# Shaping a minibinder against RuvA

The target is the Holliday junction branch migration subunit RuvA from Bacillota: MFEFLRGTIVNKTPGWVVLEIGGVGFMLQVSDSTARELPGVGQEAQVYTYLHVREDALILFGFGTPYERDIFLALLGVEGIGTRTALAALSAFNALDLAQIICSGDATSLRKISGIGKKMAQRVILELKEKLMIDLPEMSPATGMLEEDLAVQALLQLGYSRDEVASALTKVEESGDVGARVRAALEVLRKR

The starting design is a minibinder of 63 residues: DELKEMAEIFIEYAKSESTREFLERILEEPDPEEARKRYKIFVRALGLSEEEAKEFYEYLKNQ

Predicted structure:
């Protein structure tokens, strides 16, 4: 339902943040890693989301990148791992490190995560090791995403802010392929 | 070693400390197969196919 939310951070606490968008405060549950990497109160942020629907609640989970969300959803796909344990995993290790731990078969590190014991660590590795190494399908981006936005996504993953990317792309000629636009944007960002 | 050259270029453009540290570990990895696995994890995190990431790398390299 929601791919991402972009708004002003109005509250940050361990485990969750509040984004204000048009006078509406959205409460997002986040990993400790994501909370630390998000900007401070008063700053604008874009947070990727997963809406968890329960009979008695709607819970938004927030992630710093689409990849972090992909790892979270992959963990939820393992029998016996719920949202609490998946979020604990991303609080113990950031998304890149967690993916490496799984792909290298490092059960010892997985067992350090609250809610993951010996049997569960082995199941996570068995079920996810190859899944996390599979290349992304070209015709299956996040719903509604255009191909020319791939350069934006790569720059955001490299750590550039939405404002930096938008500002740089505004200074770039519109004619040209995605690669040419990315090159010109990086030249603007590098010179700063 | 093309894979390590690619990682070095992405380090120059990475603003996030955690991303730079991950890429630096690729450079430090003596096992070529393990380095390749880590690189594939990074490429997938970019939201790109391996082919798209190579095009992006070649673009950056020619600057």

The site on RuvA spans several helices and loops. It offers hydrophobic side chains, including Leu96, Met133, Leu146 and Leu158, among charged ones such as Asp97, Glu138, Glu164 and Arg190.

All structures here are computed models, and the binding outcomes drawn from them are predictions rather than measurements. Each round makes one or more swaps in the parent, the best binder so far.

## Round 1: Ile41Phe

Ile41, in the binder's third helix, becomes phenylalanine. It has no assignable contacts, because the starting design cannot be placed reliably on RuvA. The Ile41Phe variant shows poorer predicted binding. Its placement is also uncertain, so contacts cannot explain the result. Ile41 stays.

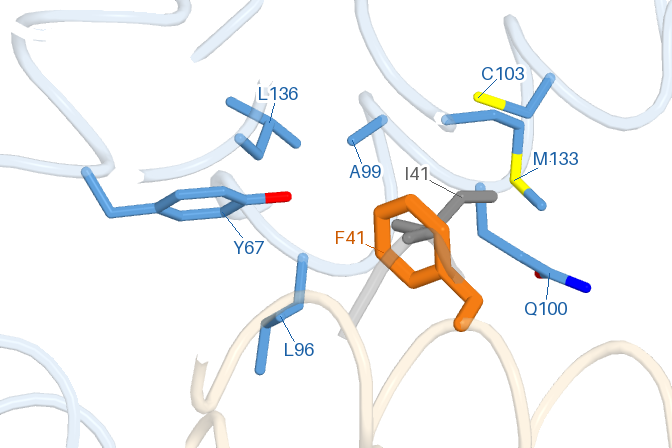
Ile41Phe, with the old side chain gray, the new one orange and target residues blue, including Leu96, Ala99, Gln100 and Met133. In every panel, a dashed line is a polar contact in that particular model; the description keeps to bonds found in a majority of the models.

## Round 2: Ala45His

Ala45, a turn further along the same helix and likewise without assignable contacts, becomes histidine. Set against the parent, the variant is predicted to outperform it, and His45 is carried forward.

The binder now has a definite placement. His45 rests against target Tyr67, Leu96 and Gln157 and hydrogen-bonds with Gln157. A ring that can both cover nonpolar surface and make hydrogen bonds probably suits this mixed patch better than a methyl group does.

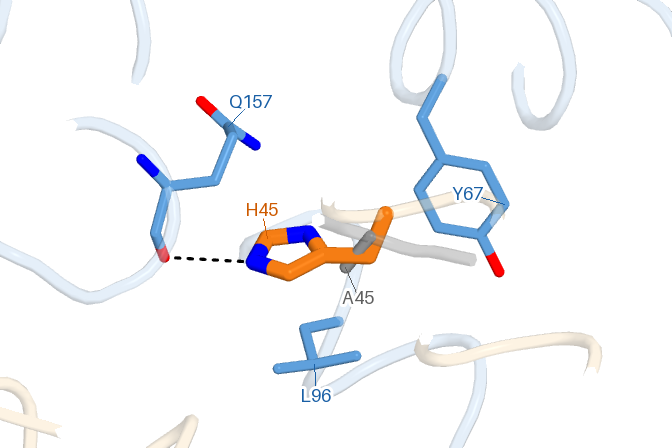
Ala45His beside target Tyr67, Leu96 and Gln157.

## Round 3: Ser18Glu

Ser18, in the binder's second helix, hydrogen-bonds to target Asp97 and is swapped for glutamate. The predicted effect is to strengthen binding, and the variant becomes the parent.

Glu18 touches target Asn94 but lies near the like charge of target Glu37, so its own contacts hardly explain the gain. The benefit may lie elsewhere: binder Arg25 now forms a salt bridge with target Asp97, while binder Arg38 and Ile41 meet target Gln100 and Ala99, respectively.

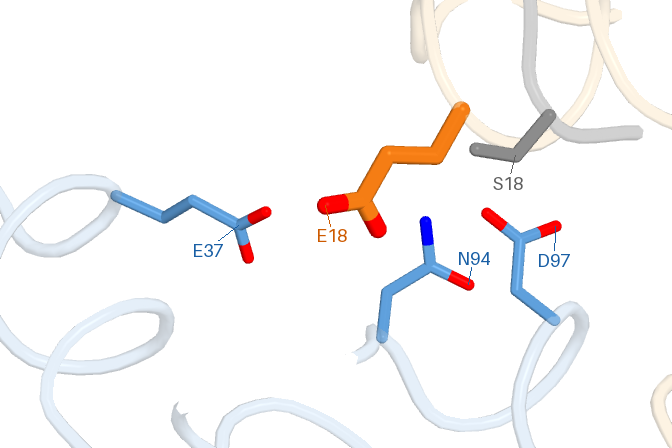
Ser18Glu with target Glu37, Asn94 and Asp97.

## Round 4: Lys37Met

Lys37, in the binder's third helix, lies against target Met133. Methionine in its place strengthens modelled binding and is kept.

Met37 retains that contact and also reaches target Cys103 and Ser104. A flexible, uncharged side chain plausibly settles against the target's cysteine and methionine more easily than lysine, whose charge prefers water. Binder Glu55 also gains a hydrogen bond to the backbone of target Met145.

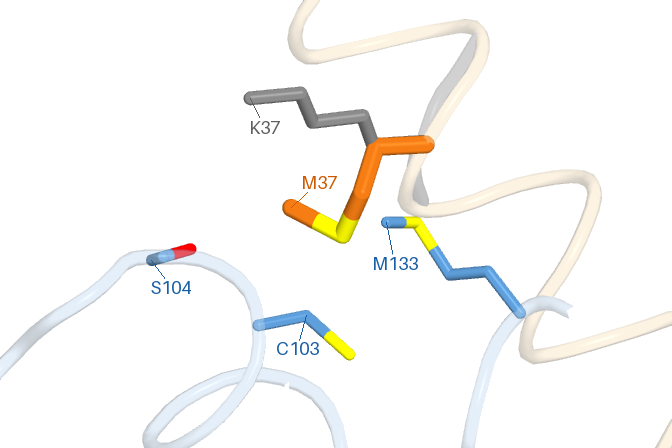
Lys37Met with target Cys103, Ser104 and Met133.

## Round 5: Glu18Ser

Binder Glu18, next to target Asn94 and Glu37, returns to serine. In silico, this should leave affinity about the same, and the parent keeps Glu18.

Ser18 only grazes those residues, while other contacts are both gained and lost. With Met37 present, glutamate seems dispensable, so the value of a swap may depend on the surrounding sequence.

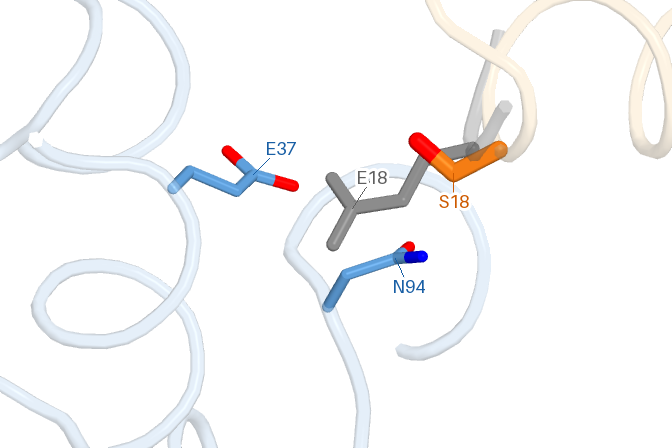
Glu18Ser near target Glu37 and Asn94.

## Round 6: Lys15Arg, Ser16Lys, Glu18Ser and Thr19Gln

These swaps cover a binder loop and the start of the second helix. Lys15 and Ser16 both make backbone hydrogen bonds with target Leu158, and Lys15 also touches target Gly159 and Tyr160 and pairs with target Glu164. Glu18 sits by target Asn94 and Glu37. Thr19 contacts target Leu158 and bonds to the backbone of target Gln157. With all four swaps included, the binder is expected to outbind the parent, which it replaces.

Arg15 and Gln19 preserve their predecessors' contacts. Lys16 trades its backbone bond for contact with target Gly159, and Ser18 removes the like charge near target Glu37. Binder Phe42 and Ser49 now reach target Leu96 and Leu136, respectively, although some contacts lapse, including the packing of His45 against target Gln157. A more positive segment may suit these acidic surroundings, but no single swap can take the credit.

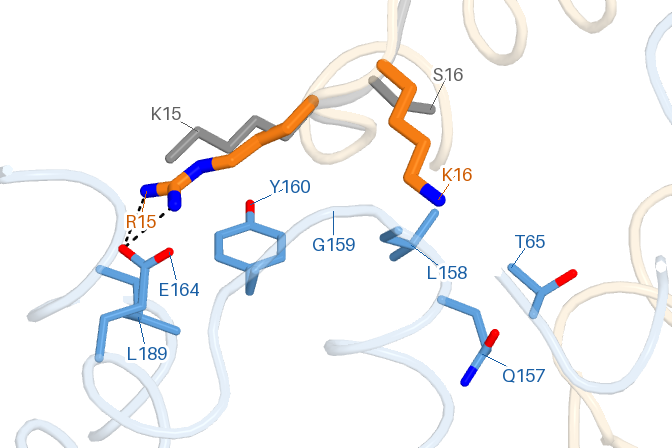
Lys15Arg and Ser16Lys with target Leu158, Gly159, Tyr160 and Glu164.

## Round 7: Phe56Val

Phe56, in the binder's fourth helix, nestles among target Leu146, Ala151, Ala154, Leu155 and Leu158. The valine variant shows far poorer predicted binding and is dropped.

Val56 touches only target Leu150. The short, branched side chain probably cannot fill the hydrophobic space that the ring occupies.

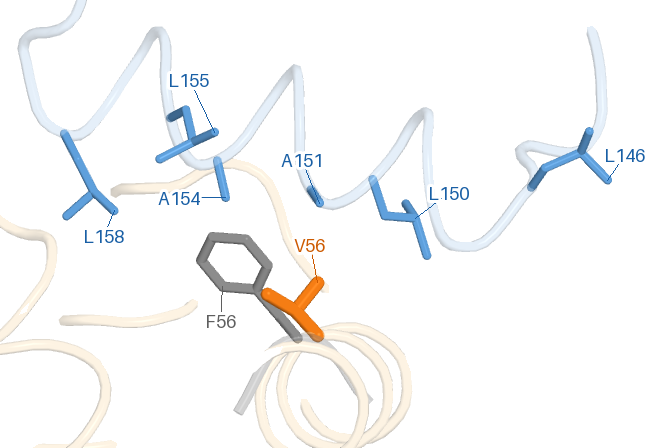
Phe56Val among target Leu146, Leu150, Ala151, Ala154, Leu155 and Leu158.

## Round 8: Arg44His

Arg44, in the binder's third helix, lies along target Tyr67 and Leu136 and hydrogen-bonds to the backbone of target Leu132 and Ile134. With histidine here, the design is predicted to underperform the parent, so Arg44 stays.

His44 keeps the packing and adds target Asp135, but loses the hydrogen bonds. Arginine's long reach and donor-rich tip appear to matter for engaging the target backbone.

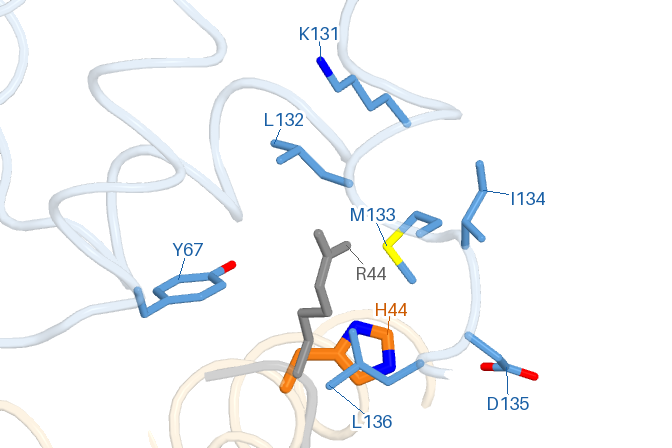
Arg44His with target Tyr67, Leu132, Ile134, Asp135 and Leu136.

## Round 9: Leu46Phe

Leu46, in the binder's third helix, touches target Leu158. The computed effect of swapping it for phenylalanine is to weaken binding greatly, and the parent stands.

Phe46 still meets Leu158, but binder Tyr13, Leu48 and Ser49 lose contact with target Leu186, Ala154 and Leu136, respectively. The bulkier ring may disturb the fit of the surrounding interface.

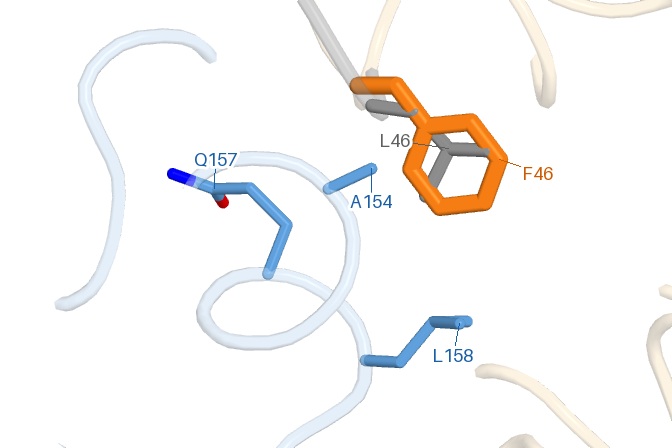
Leu46Phe beside target Ala154, Gln157 and Leu158.

## Round 10: Glu52Ile

Glu52, in the binder's fourth helix, contacts target Glu138 and Leu146 and hydrogen-bonds to the backbone of target Met139. Isoleucine here weakens predicted binding and is not kept.

Ile52 merely brushes target Leu150, and binder Ser49 and Glu50 also lose contacts with the target loop. Glutamate's hydrogen bond, which a hydrocarbon side chain cannot make, likely helps hold that loop against the binder.

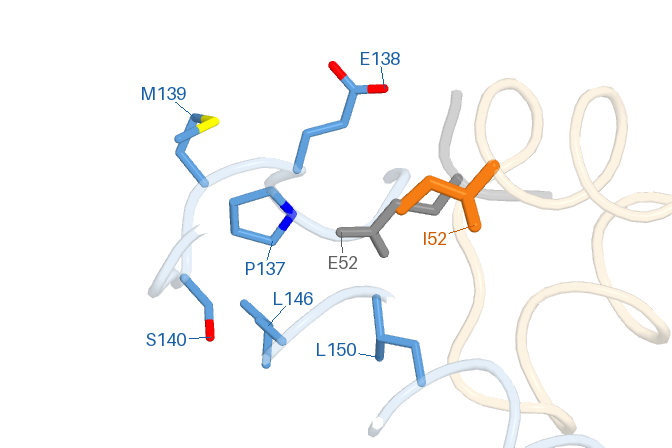
Glu52Ile with target Glu138, Met139, Leu146 and Leu150.

## Round 11: Leu46Gln

Binder Leu46, resting on target Leu158, now becomes glutamine. In silico, this should lower affinity sharply, so leucine remains.

Gln46 leaves Leu158 for target Gln157 and bonds to its backbone. That bond apparently does not repay the lost hydrophobic contact. Together with round 9, this suggests that the position needs both leucine's shape and its nonpolar character.

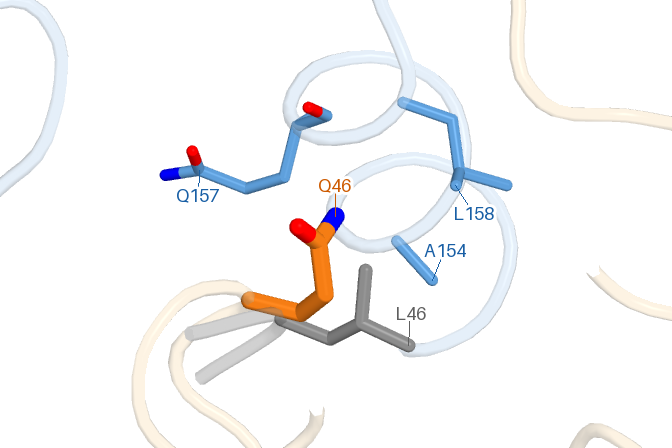
Leu46Gln beside target Ala154, Gln157 and Leu158.

## Round 12: Glu55Pro

Glu55, in the binder's fourth helix, only skims target Gly144, Met145 and Leu146. With proline in its place, the binder is expected to fall far short of the parent, and the swap is discarded.

Pro55 makes no lasting target contact, and binder Arg44 and Ser49 lose their packing against target Leu136. Proline lacks the backbone amide hydrogen that a helix uses, so it may distort the helix and displace other interface residues.

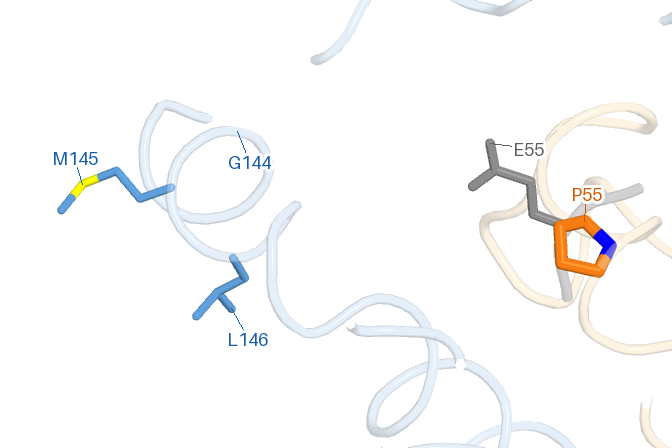
Glu55Pro near target Gly144, Met145 and Leu146.

## Round 13: Glu50Val

Glu50 opens the binder's fourth helix, where it touches the like-charged target Asp135 and bonds to it through its own backbone. The valine variant shows essentially unchanged predicted binding, and Glu50 stays.

Val50 keeps both the contact and the backbone bond. Removing the charge brings no clear benefit, suggesting that the backbone matters more here than the side chain.

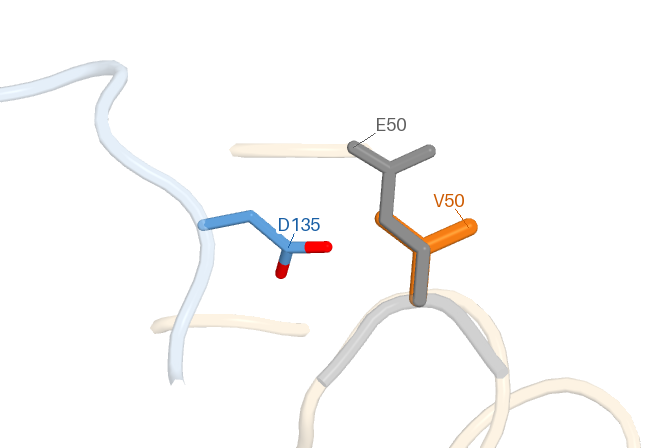
Glu50Val next to target Asp135.

## Round 14: Leu60Phe

Leu60, late in the binder's fourth helix, rests on target Leu186. Compared with the parent, the phenylalanine variant is predicted to perform far worse and is set aside.

Phe60 meets target Arg183 and Glu187 instead, while distant binder Ser49 and Glu50 lose contacts with the target loop. The ring exchanges a nonpolar partner for charged ones and may shift the whole helix.

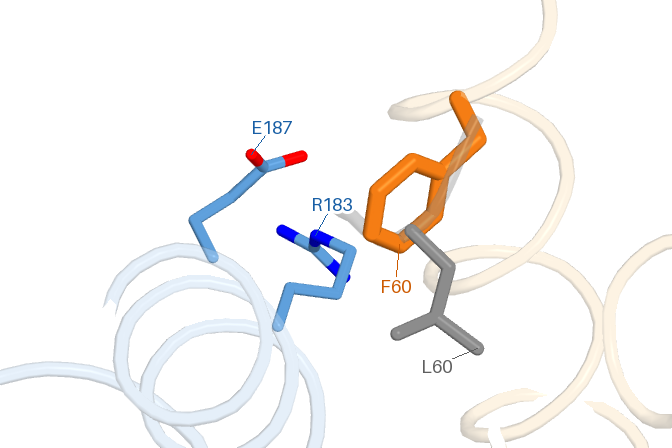
Leu60Phe with target Arg183 and Glu187, the old binder overlaid on the new pose.

## Round 15: Arg15Tyr, Phe22Tyr, Met37Arg and Arg44Trp

Binder Arg15 forms a salt bridge with target Glu164, and Phe22, in the second helix, covers target Leu96 and Gln100. Binder Met37 meets target Cys103, Ser104 and Met133, while Arg44 bonds to the backbone of target Leu132 and Ile134. The predicted effect of the four swaps is to weaken binding severely, and none is kept.

The binder can no longer be placed reliably, so there are no new contacts to read. Losing the arginines' polar interactions or restoring a charge at position 37 could contribute, but the effects cannot be separated.

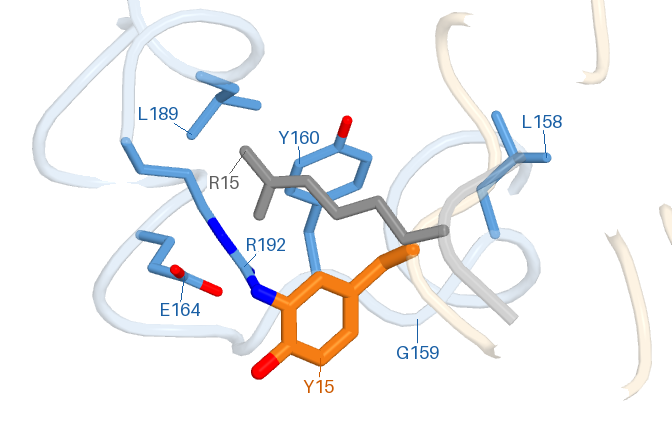
Arg15Tyr with target Leu158, Gly159, Tyr160 and Glu164.

## Round 16: Leu48Tyr

Leu48, in the loop between the binder's third and fourth helices, touches target Ala154. Tyrosine here greatly weakens modelled binding, so Leu48 stays.

Tyr48 keeps that contact and adds target Leu150, yet binder Arg44 loses target Tyr67, and binder Ser49 loses target Leu136 and Glu138. Accommodating the larger side chain probably moves its neighbours out of position.

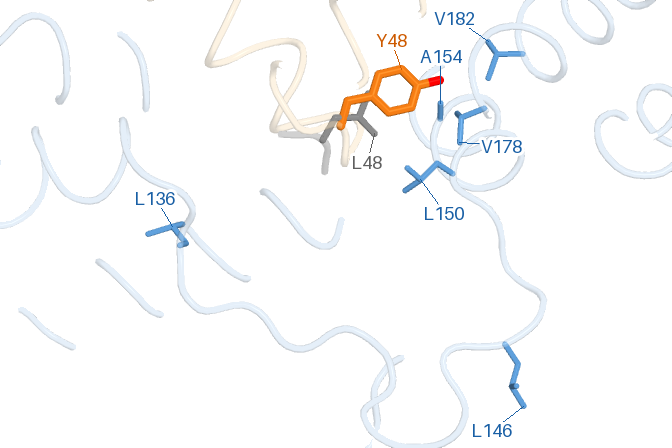
Leu48Tyr with target Leu136, Leu146, Leu150 and Ala154.

## Round 17: Phe22Ile, Glu50Asp, Glu55Ala and Tyr59Thr

Binder Phe22 contacts target Leu96 and Gln100, Glu50 meets target Asp135, and Glu55 skims the loop around target Met145. Tyr59, in the binder's fourth helix, lies against target Leu146, Gly179 and Val182 and bonds to the backbone of Leu146. In silico, the four swaps should lower affinity steeply, and the parent is retained.

Ile22 and Asp50 keep the same partners, and Ala55 touches target Gly144 and Leu146. Thr59 reaches target Leu146 and Arg183 but lacks tyrosine's hydrogen bond and other contacts. Binder Arg25 also loses its salt bridge to target Asp97. These losses are plausible causes, though no swap is tested alone.

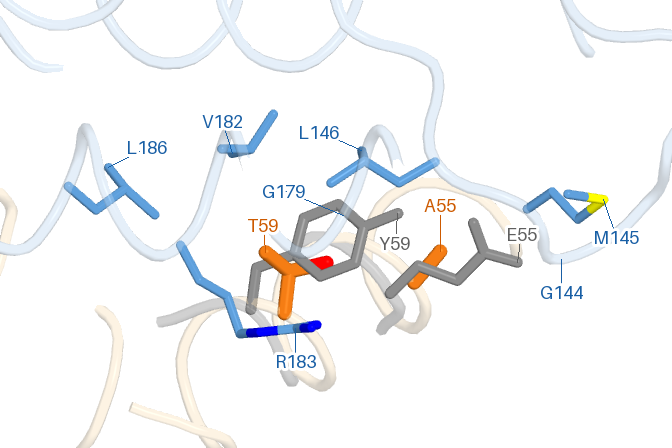
Tyr59Thr and Glu55Ala with target Gly144, Leu146, Gly179, Val182 and Arg183.

## Round 18: His45Tyr, Leu48Phe, Glu50Arg and Glu51Lys

Binder His45 rests on target Tyr67 and Leu96, and Leu48 on target Ala154. In the binder's fourth helix, Glu50 and Glu51 face the like charges of target Asp135 and Glu138. With all four swaps, the binder is expected to trail the parent by a wide margin, and none is carried forward.

Tyr45 adds target Thr65, Phe48 keeps Ala154, and Lys51 gains a salt bridge with target Glu138. However, Arg50 loses the backbone bond to target Asp135, and binder Phe56 loses target Ala154 and Leu155. Better charge pairing seems unable to offset the disturbed fit. A ring at position 48 is suspect after round 16, but its share is unknown.

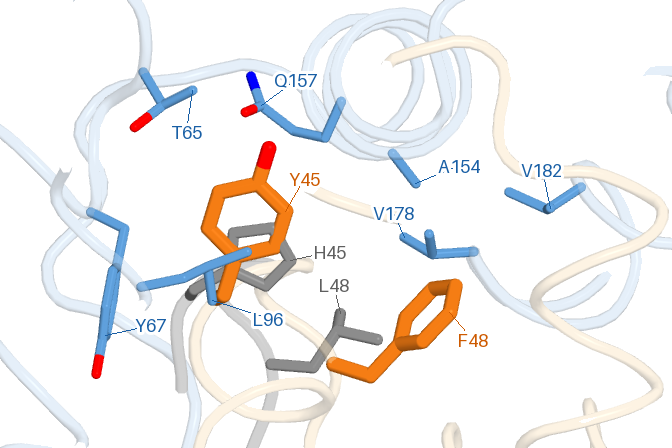
His45Tyr and Leu48Phe with target Thr65, Tyr67, Leu96 and Ala154.

## The resulting design

The best design overall comes from round 6: DELKEMAEIFIEYARKESQREFLERILEEPDPEEARMRYKIFVRHLGLSEEEAKEFYEYLKNQ

It carries Lys15Arg, Ser16Lys, Thr19Gln, Lys37Met and Ala45His, with position 18 back at serine. It is predicted to bind far better than the starting design, through a confidently modelled interface.

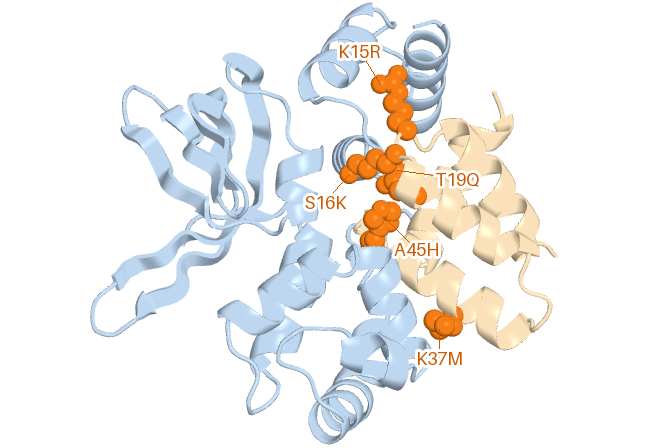
The final complex, with the target pale blue, the binder pale orange and side chains that differ from the start as orange spheres.

## What RuvA wants from a binder

The predictions favor closely fitted hydrophobic side chains around target Ala154, Leu158 and Leu186: a large ring at binder position 56, and leucines at 46, 48 and 60. They also favor histidine at 45, against target Tyr67 and Leu96, and methionine at 37, beside target Cys103 and Met133.

Around these, the models prefer side chains that hydrogen-bond to the target backbone, notably binder Arg44 and Glu52 and, less certainly, Tyr59. Binder Arg15 and Arg25 supply positive partners for target Glu164 and Asp97, though neither is tested alone. Binder position 18 accepts serine or glutamate, and position 50 glutamate or valine.

The predictions argue against aromatic rings in place of the three leucines, glutamine at 46, a small residue at 56 and proline within the fourth helix. A new hydrogen bond or salt bridge appears to be a poor trade when it costs established packing.